A Minibinder Against a Uracil-DNA Glycosylase-like Domain: Substitutions at a Two-Helix Interface

The target is a uracil-DNA glycosylase-like domain from Gammaproteobacteria. Enzymes of the uracil-DNA glycosylase family remove uracil from DNA. The binder is a minibinder of 68 residues. Both the structures and the effect of every substitution described here were computed with a structure prediction model, not measured in a laboratory.

Target sequence: MDTLPDYLSEGLYFISIGLNPSVPSVTAGYYFANPRNRFWKALNGSRLINETLEPGAAAMQDLFKKYRIGFTDLVKRPTRMGKQLRVADYRAGAPVLKEKLLSYQPNIAWFHGRDTYRHYLKFAEDMEITIPWGAQKYLIGKSRVFVTPNPSPANAQYSLDDLIKYYDAMVSYRIRELFGLGMG
Starting binder sequence: MTFKEKFSLAKEFFDNNLHWAQVNAHNLEFGDEDESDKYKRLFKGYAKEAIALFIHLAELVEEEMRKQ

Here is the predicted structure of the unmutated complex.
């Protein structure tokens, strides 16, 4: 089974980093395509964009070109569920992700879920830390890091409204960091 | 960055956030009633960001005036 293509370039405001592609997303050919995934609803409700986009390949192009939002994954191997990933997947994927981030240097490296960032840190940086939600202490090259709850339906702890609040906080964080403004 | 470059960049972000705050304010009056909570949330976010940027623009000018 093929995987989702990366959407990567220089000049991106954000690069969205999921754990790995879901089978529904690979079948549909765009990110977060599982109908129960809340990414598109949270995106459309947030200040990341200023319109309502219909999920699909055309919307991916708009996000990439108009809104400067890139997309990739920690692990490119598709699964039905994230628990099917193995240590070997993380060990292989994390260094490759680091190379991508260092090459493209987005303003914000945007990780979906603390587990996604934890595996990155362990296998690309040899670090194990307690990971708060939101802005992170460590950079990846020149990129800031921001961690939001995973929009997967498996993450019942966080509501759609919670996701929207975190996405909006990330937008504000990028602007505040760009201009050296204090965090309120 | 020079003063003019800093001011121009911050003004661009200010103008954009002000614009979308105004769009959502308009939509609170004349838009889809079912979207009212979204319009309020977006207005608040854009407006607060625009205010922070406007204050920053004033601070950049104040700093530049002190050099003269």
């Amino acid at each position: 089974m093929d995987t989702l293509p990366d959407y990567l370039s220089e000049g991106l405001y954000f690069i969205s980093i999921g754990l790995n592609p879901s089978v529904p997303s690979v079948t549909a050919g765009y990110y977060f395509a599982n109908p129960r995934n809340r990414f598109w609803k949270a995106l459309n409700g947030s200040r990341l964009i200023n319109e309502t986009l219909e999920p699909g390949a055309a919307a991916m192009q708009d996000l990439f070109k108009k809104y400067r939002i890139g997309f990739t994954d920690l692990v490119k191997r598709p699964t039905r569920m994230g628990k099917q990933l193995r240590v070997a997947d993380y060990r292989a994927g994390a260094p490759v992700l680091k190379e991508k981030l260092l090459s493209y240097q987005p303003n914000i490296a945007w990780f979906h879920g603390r587990d996604t960032y934890r595996h990155y840190l362990k296998f690309a940086e040899d670090m194990e830390i307690t990971i708060p939600w939101g802005a992170q202490k460590y950079l990846i090259g020149k990129s800031r890091v921001f961690v939001t709850p995973n929009p997967s339906p498996a993450n019942a702890q966080y509501s759609l409204d919670d996701l929207i609040k975190y996405y909006d906080a990330m937008v504000s964080y990028r602007i505040r960091e760009l201009f050296g403004l204090g965090m309120g | 960055m020079t003063f003019k470059e800093k001011f121009s960049l911050a003004k661009e972000f200010f103008d954009n956030n002000l614009h979308w705050a105004q769009v959502n304010a308009h939509n609170l009056e004349f838009g889809d009633e079912d979207e009212s909570d979204k319009y309020k949330r977006l207005f608040k976010g854009y407006a607060k960001e625009a205010i922070a940027l406007f204050i920053h623009l004033a601070e950049l000018v104040e700093e530049e005036m002190r050099k003269q």

In the starting model, two binder helices lie against the target. From the first helix, binder Leu9, Ala10 and Phe13 pack against a nonpolar patch centred on target Phe179, with Phe13 also reaching target Ile175 and Leu178. Further along, binder Trp20 packs on target Asn50. The second helix adds Leu53, which rests on target Ile175 and Phe179, and His56, which covers target Phe179 and Leu181.

The second helix also carries most of the polar contacts. Binder Glu49 forms salt bridges with target Arg47 and Arg176 and a hydrogen bond with target Ser172. Binder Arg41 hydrogen-bonds to the backbone of target Gly45 and packs on target Ile164. Binder Lys38 hydrogen-bonds to the backbone of target Asn44 and to target Thr52, while binder Tyr46 packs on target Arg47. The site therefore combines a greasy patch with several positively charged side chains.

Each variant below is compared with the running best, which at first is the starting design.

1. Glu49Asp shortened an acidic side chain in the middle of the second helix. This variant is more likely to bind, by the model, and it became the running best. Asp49 kept every contact Glu49 had made: the salt bridges with target Arg47 and Arg176, the hydrogen bond to Ser172, and the packing on Ser172 and Ile175. Elsewhere, binder Asn17 gained a hydrogen bond to target Arg47, and binder Lys38 lost its bond to the backbone of Asn44. The shorter acid may simply suit the space better while keeping its negative charge.

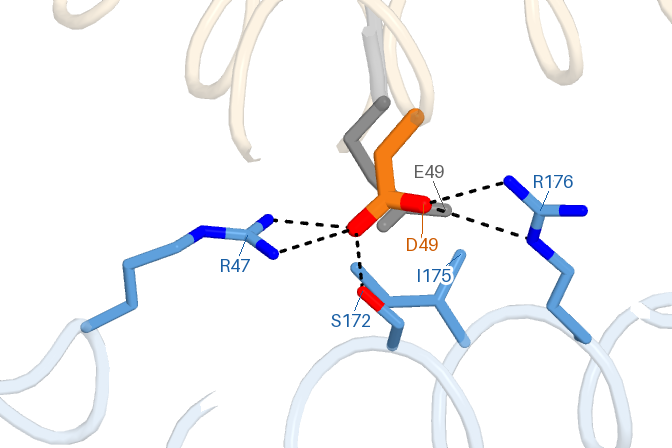
Close-up of Glu49Asp, with the old side chain in gray, the new one in orange, and target Arg47, Ser172, Ile175 and Arg176 in blue. The close-ups each come from a single predicted structure, whose polar contacts are dashed; the text counts only contacts that most of the models share.

2. Asp37Glu lengthened an acidic side chain near the start of the second helix. The predicted effect is negligible, and the running best was kept. Neither Asp37 nor Glu37 made a steady contact with the target. The charge was also unchanged, so a neutral result is unsurprising.

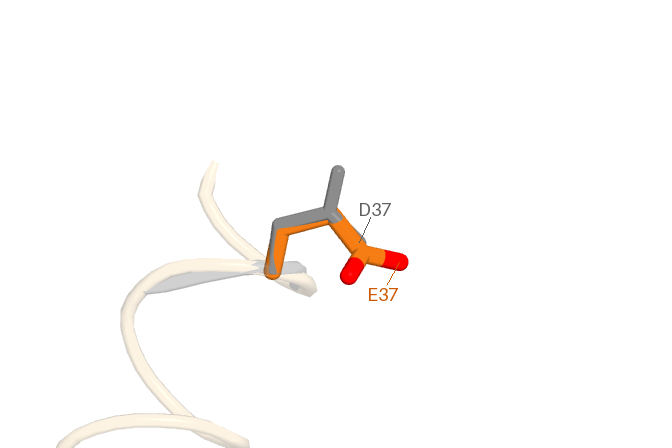
Close-up of Asp37Glu, with no target residue near enough to be drawn.

3. Arg41His replaced a long, charged side chain on the second helix with a smaller aromatic one. By the model, the variant is about as likely to bind as the running best, which stayed in place. In that running best, Arg41 hydrogen-bonded to the backbone of target Gly45, packed on Ile164 and formed a salt bridge with Asp168. His41 gave up the Gly45 bond but still packed on Ile164 and Asp168, and hydrogen-bonded to Asp168. Binder Lys38 regained its bond to the backbone of Asn44 and binder Leu42 packed on Ser46, while Asn17 lost its bond to Arg47. The contacts kept at Ile164 and Asp168 may explain why so little changed.

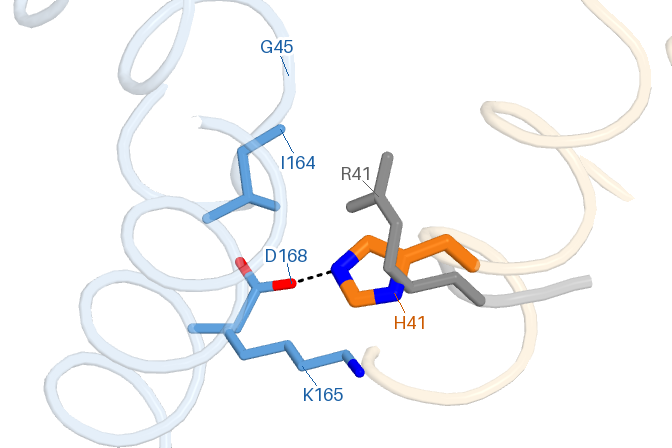
Close-up of Arg41His, with target Gly45, Ile164, Lys165 and Asp168.

4. Phe13Tyr added a hydroxyl group to an aromatic ring on the first helix. The predicted effect is positive, and Tyr13 was carried forward. In the running best, Phe13 already packed on target Arg174, Ile175, Leu178 and Phe179. Tyr13 kept all four contacts and added a hydrogen bond to Arg174, although binder Asp49 no longer packed on Ile175. The likely benefit is a polar group at the edge of a nonpolar contact, beside a polar target residue.

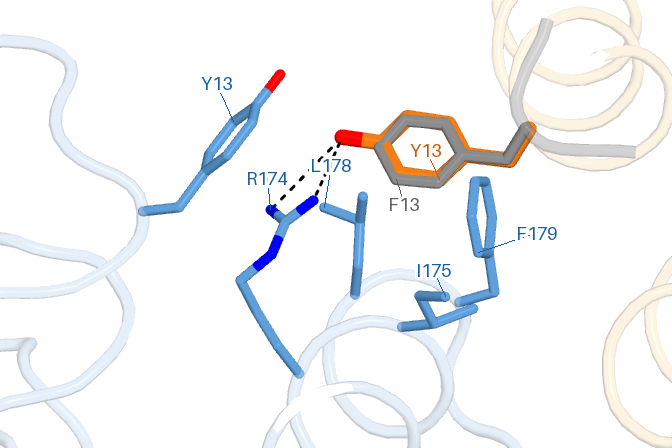
Close-up of Phe13Tyr in the binder, with target Tyr13, Arg174, Ile175, Leu178 and Phe179.

5. Tyr13Trp put a larger aromatic side chain at the same position. The variant is far less likely to bind, by the model, so Tyr13 was retained. Trp13 still packed on target Arg174, Ile175 and Phe179, but it lost the hydrogen bond to Arg174 and the packing on Leu178. Binder Asp49 regained its contact with Ile175. Phe13 had also lacked the hydrogen bond without so large a penalty, which suggests that the bulk of tryptophan is part of the problem.

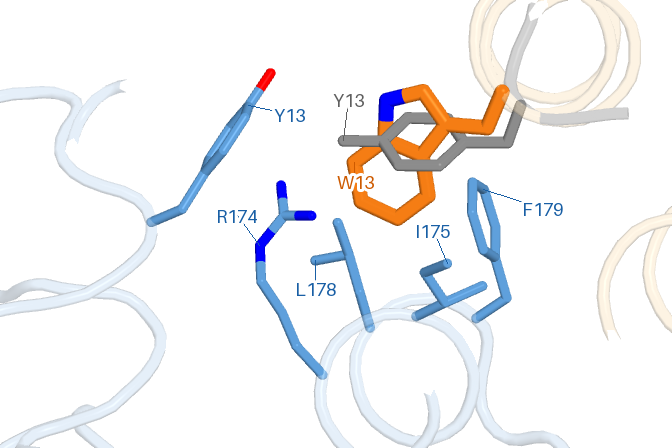
Close-up of Tyr13Trp in the binder, with target Tyr13, Arg174, Ile175, Leu178 and Phe179.

6. Asn17Met exchanged a polar side chain on the first helix for a nonpolar one. It is less likely to bind, by the model, and was not kept. Asn17 had hydrogen-bonded to target Arg47, whereas Met17 made no steady contact. The changes spread along the helix: Tyr13 lost both its hydrogen bond to Arg174 and its packing there, and Ala10 came away from Phe179. Binder Met1 now packed on Leu178 and Phe179, and Lys6 on Phe179. A methionine side chain offers no good polar partner for Arg47, but the wider shifts make it hard to assign the loss to that one contact.

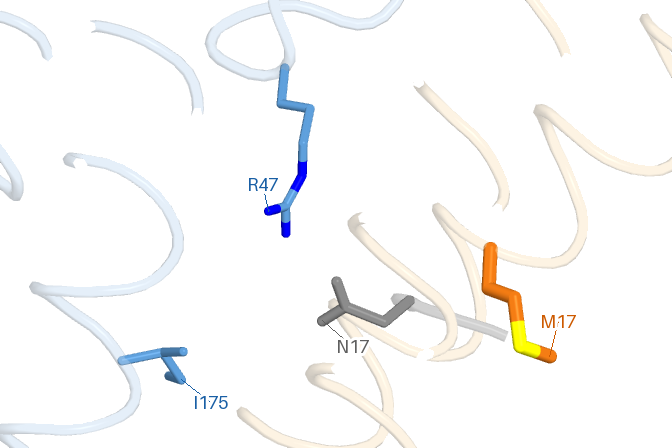
Close-up of Asn17Met, with target Arg47 and Ile175.

7. Asn16Tyr introduced an aromatic residue at the neighbouring position on the first helix. The model favors this variant over the running best, and Tyr16 was carried forward. Asn16 had made no steady contact with the target, while Tyr16 hydrogen-bonded to target Asn50. Binder Asp49 again packed on Ile175. Asn17 lost its bond to Arg47, so that bond is evidently not essential to a better prediction. The new polar contact with Asn50 is a plausible source of the gain.

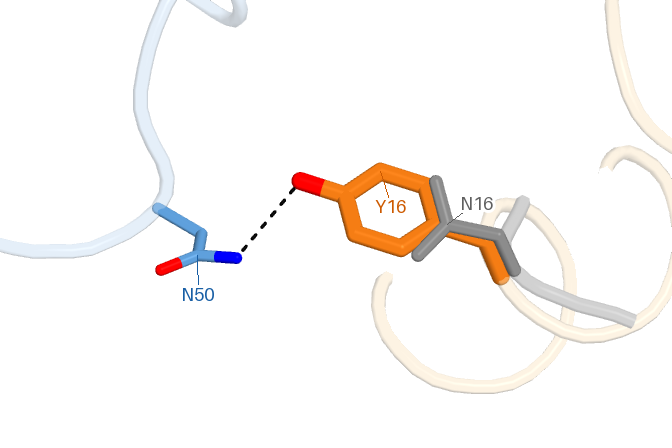
Close-up of Asn16Tyr, with target Asn50.

8. Lys48Gln removed a positive charge from the second helix. No meaningful change is predicted, and Lys48 stayed. Both side chains came only marginally near target Arg176. With so little contact on either side of the exchange, the lost charge probably had little to act on.

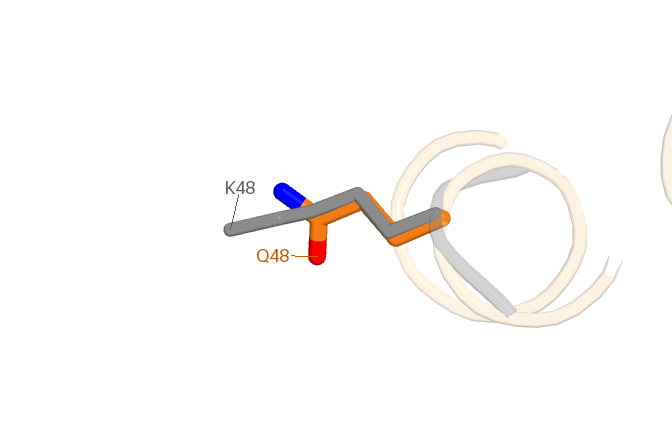
Close-up of Lys48Gln, with no target residue near enough to be drawn.

9. His56Met replaced an aromatic, polar side chain towards the end of the second helix with a flexible nonpolar one. The predicted effect is negative, and His56 was retained. Both residues packed on target Phe179 and Leu181, so the local contacts do not account for the result. Elsewhere, binder Arg41 lost its salt bridge with target Asp168, which may have contributed.

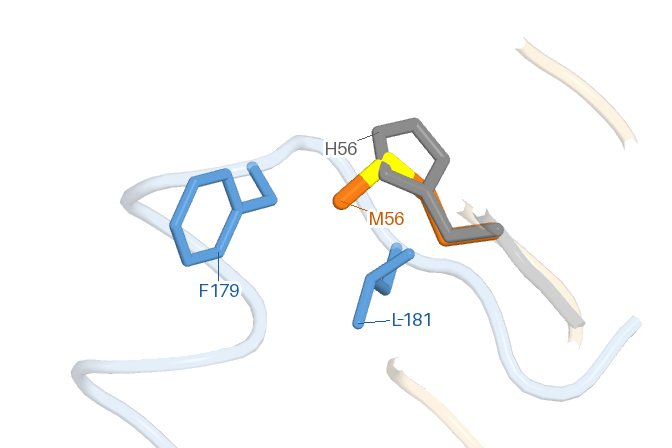
Close-up of His56Met, with target Phe179 and Leu181.

10. Ala52Ile enlarged a small nonpolar residue on the second helix. By the model, binding is neither more nor less likely, and Ala52 was kept. Alanine and isoleucine alike made only slight contact with target Arg176 and Leu181. The extra bulk apparently found no additional surface to cover.

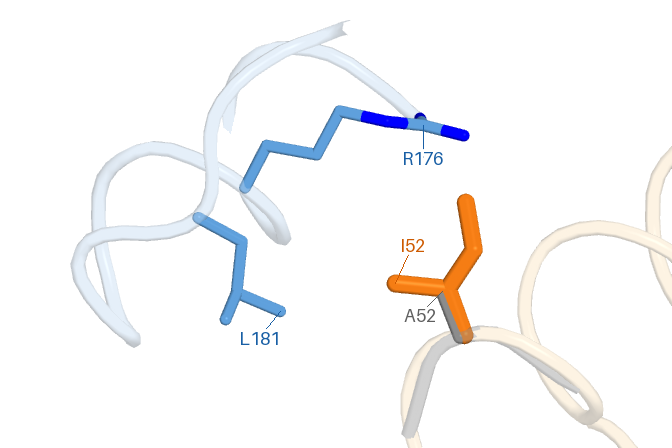
Close-up of Ala52Ile, with target Arg176 and Leu181.

11. Asp37Ala returned to the position tried earlier with glutamate, this time removing the charge altogether. The predicted effect is again close to nil, and Asp37 remained. Neither aspartate nor alanine touched the target steadily. Together with the glutamate variant, this suggests that the charge here matters little to the interface.

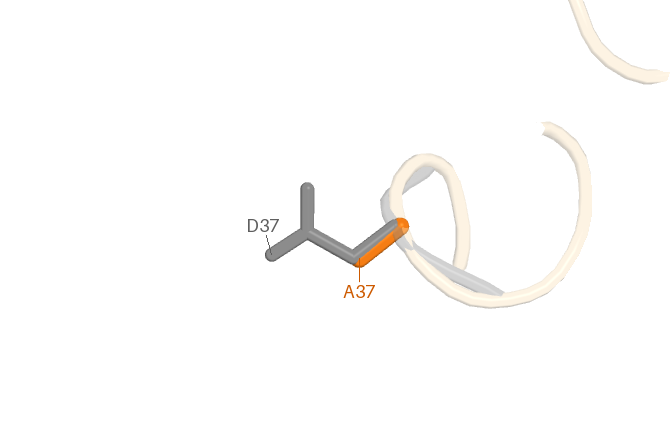
Close-up of Asp37Ala, with no target residue near enough to be drawn.

12. Arg41Lys kept the positive charge on the second helix but changed the group that carries it. This variant is less likely to bind, by the model, and Arg41 was retained. Arg41 had bonded to the backbone of target Gly45, packed on Ile164 and paired with Asp168. Lys41 lost all three contacts and formed a salt bridge with target Asp161 instead. The histidine variant, which held on to Ile164 and Asp168, had been neutral, so those contacts seem to matter more than positive charge alone.

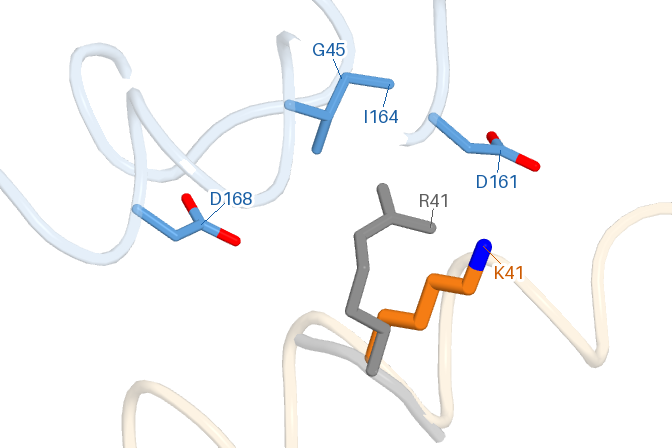
Close-up of Arg41Lys, with target Gly45, Asp161, Ile164 and Asp168.

13. His56Val placed a compact, branched nonpolar side chain where methionine had been tried. It too is less likely to bind, by the model, and the running best was unchanged. Val56 still packed on target Phe179 and Leu181, as His56 had. The listed contacts therefore give no explanation, though valine lacks both the aromatic ring and the polarity of histidine.

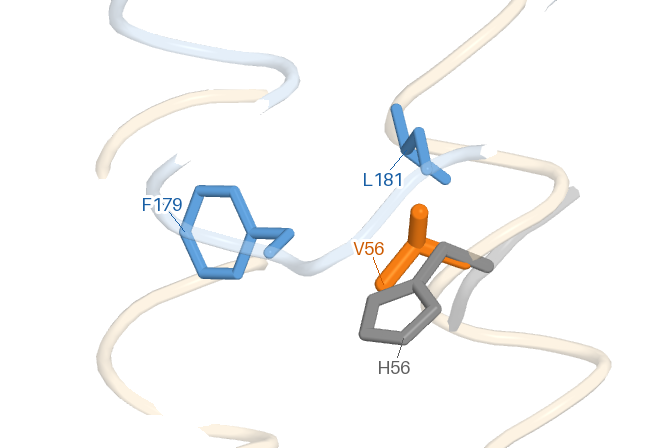
Close-up of His56Val, with target Phe179 and Leu181.

14. Ala52Met put a long, flexible side chain at the position where isoleucine had been neutral. The model again sees no real difference, and Ala52 stayed. Met52 did pack on target Arg176 and Leu181, which alanine had only grazed. At the same time, binder Arg41 lost its salt bridge with Asp168 and binder Asp49 lost the one with Arg176. The new packing and the lost charge pairs may have offset each other.

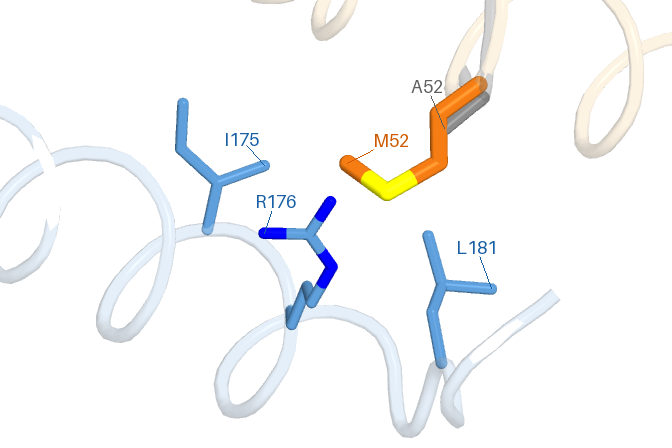
Close-up of Ala52Met, with target Ile175, Arg176 and Leu181.

15. Lys11Phe exchanged a charged residue on the first helix for a large aromatic one. It is about as likely to bind as the running best, by the model, and was not carried forward. Neither side chain made a steady contact with the target. An aromatic ring can add little to an interface it does not reach.

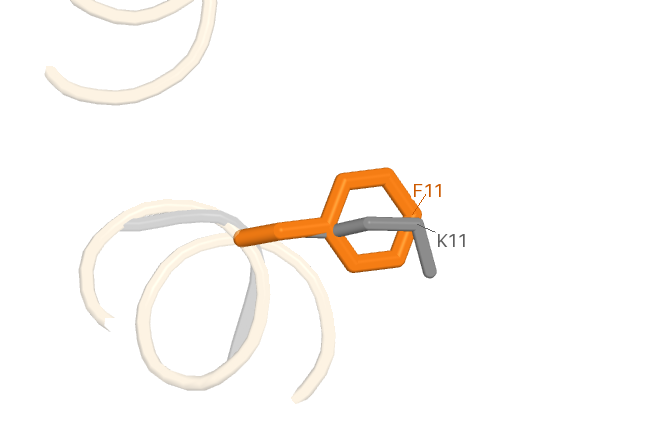
Close-up of Lys11Phe, with no target residue near enough to be drawn.

16. His56Ile tested another branched nonpolar side chain, one carbon larger than valine. The predicted effect is negative, and His56 was kept. Ile56 packed on the same target residues, Phe179 and Leu181. Methionine, valine and isoleucine differ in shape but share a lack of aromaticity and polarity, so one or both of those properties may be what favors histidine. The contacts alone cannot settle which.

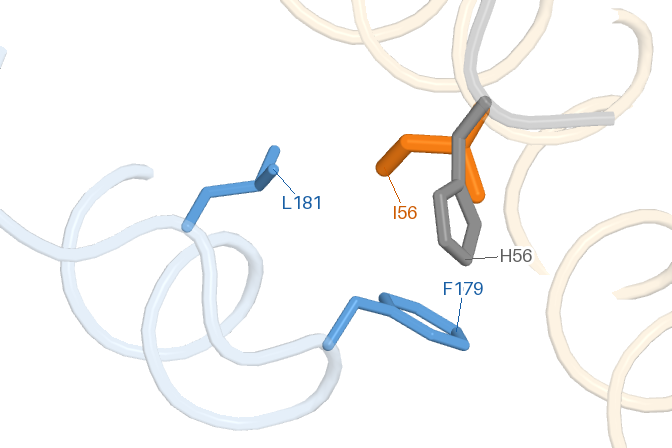
Close-up of His56Ile, with target Phe179 and Leu181.

17. Leu42Met swapped one nonpolar side chain for a more flexible one on the second helix. The prediction is essentially level with the running best, which did not change. Leu42 had only skimmed target Gly45, Ser46 and Arg47, while Met42 packed on all three. That closer contact brought no predicted advantage, perhaps because these neighbours offer a nonpolar side chain little in return.

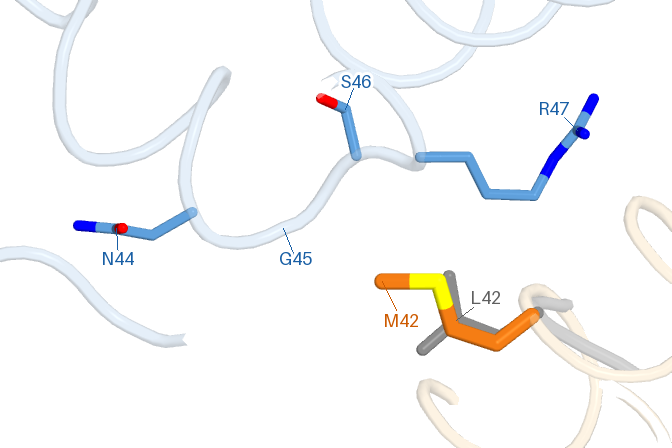
Close-up of Leu42Met, with target Asn44, Gly45, Ser46 and Arg47.

18. Asp34Ser replaced an acidic residue with a small neutral one in the loop before the second helix. No clear effect is predicted, and Asp34 was retained. Neither residue made a steady contact with the target, so the loss of charge had no evident consequence at the interface.

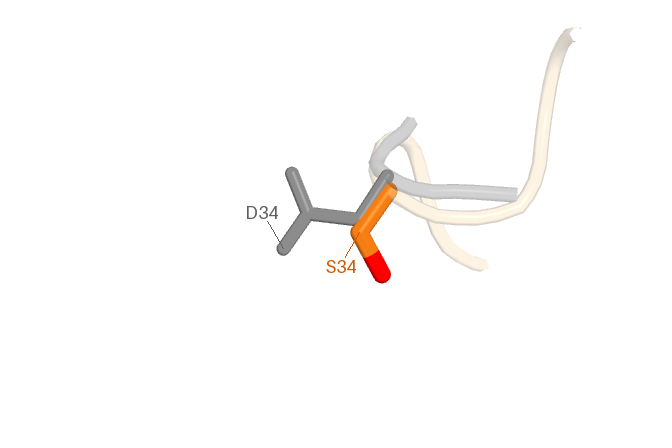
Close-up of Asp34Ser, with no target residue near enough to be drawn.

The overall best is the starting design with Phe13Tyr/Asn16Tyr/Glu49Asp. It is far more likely to bind than the starting design, by the model, and its interface is predicted with confidence. Whether it binds in reality is unknown.

Final binder sequence: MTFKEKFSLAKEYFDYNLHWAQVNAHNLEFGDEDESDKYKRLFKGYAKDAIALFIHLAELVEEEMRKQ

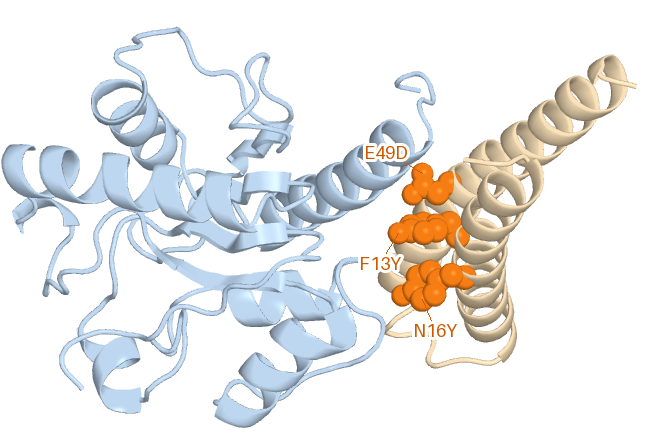
The whole final complex, with the target in pale blue, the binder in pale orange, and the side chains that differ from the start, Tyr13, Tyr16 and Asp49, as orange spheres.

What this target wants from a binder, as far as the predictions go, is a nonpolar core with well-placed polar groups around it. The core forms over target Ile175, Leu178 and Phe179. Binder position 13 favors tyrosine, an aromatic ring that can also hydrogen-bond to target Arg174; phenylalanine was weaker in prediction, and tryptophan much weaker. Binder Leu9, Ala10 and Leu53 complete this core, but none was varied, so their importance is inferred from contacts alone.

Around the core, position 49 favors a short acid facing target Arg47, Arg176 and Ser172. Position 16 favors tyrosine, which reaches target Asn50. Position 41 favors a side chain that holds target Ile164 and Asp168: arginine and histidine were predicted to be equivalent, lysine worse. Position 56 favors histidine over methionine, valine or isoleucine, even though all of them packed on the same residues. Binder Trp20 and Tyr46 also touch the target but were not tested.

The predictions advise against excess bulk at position 13, a plain nonpolar side chain at position 56, and methionine at position 17, although the last disturbed several contacts at once. Positions 11, 34, 37 and 48 tolerated the changes tried and offer little leverage on the interface. Positions 42 and 52 teach a further lesson: added contact there brought no predicted gain, so more contact is not by itself a better interface.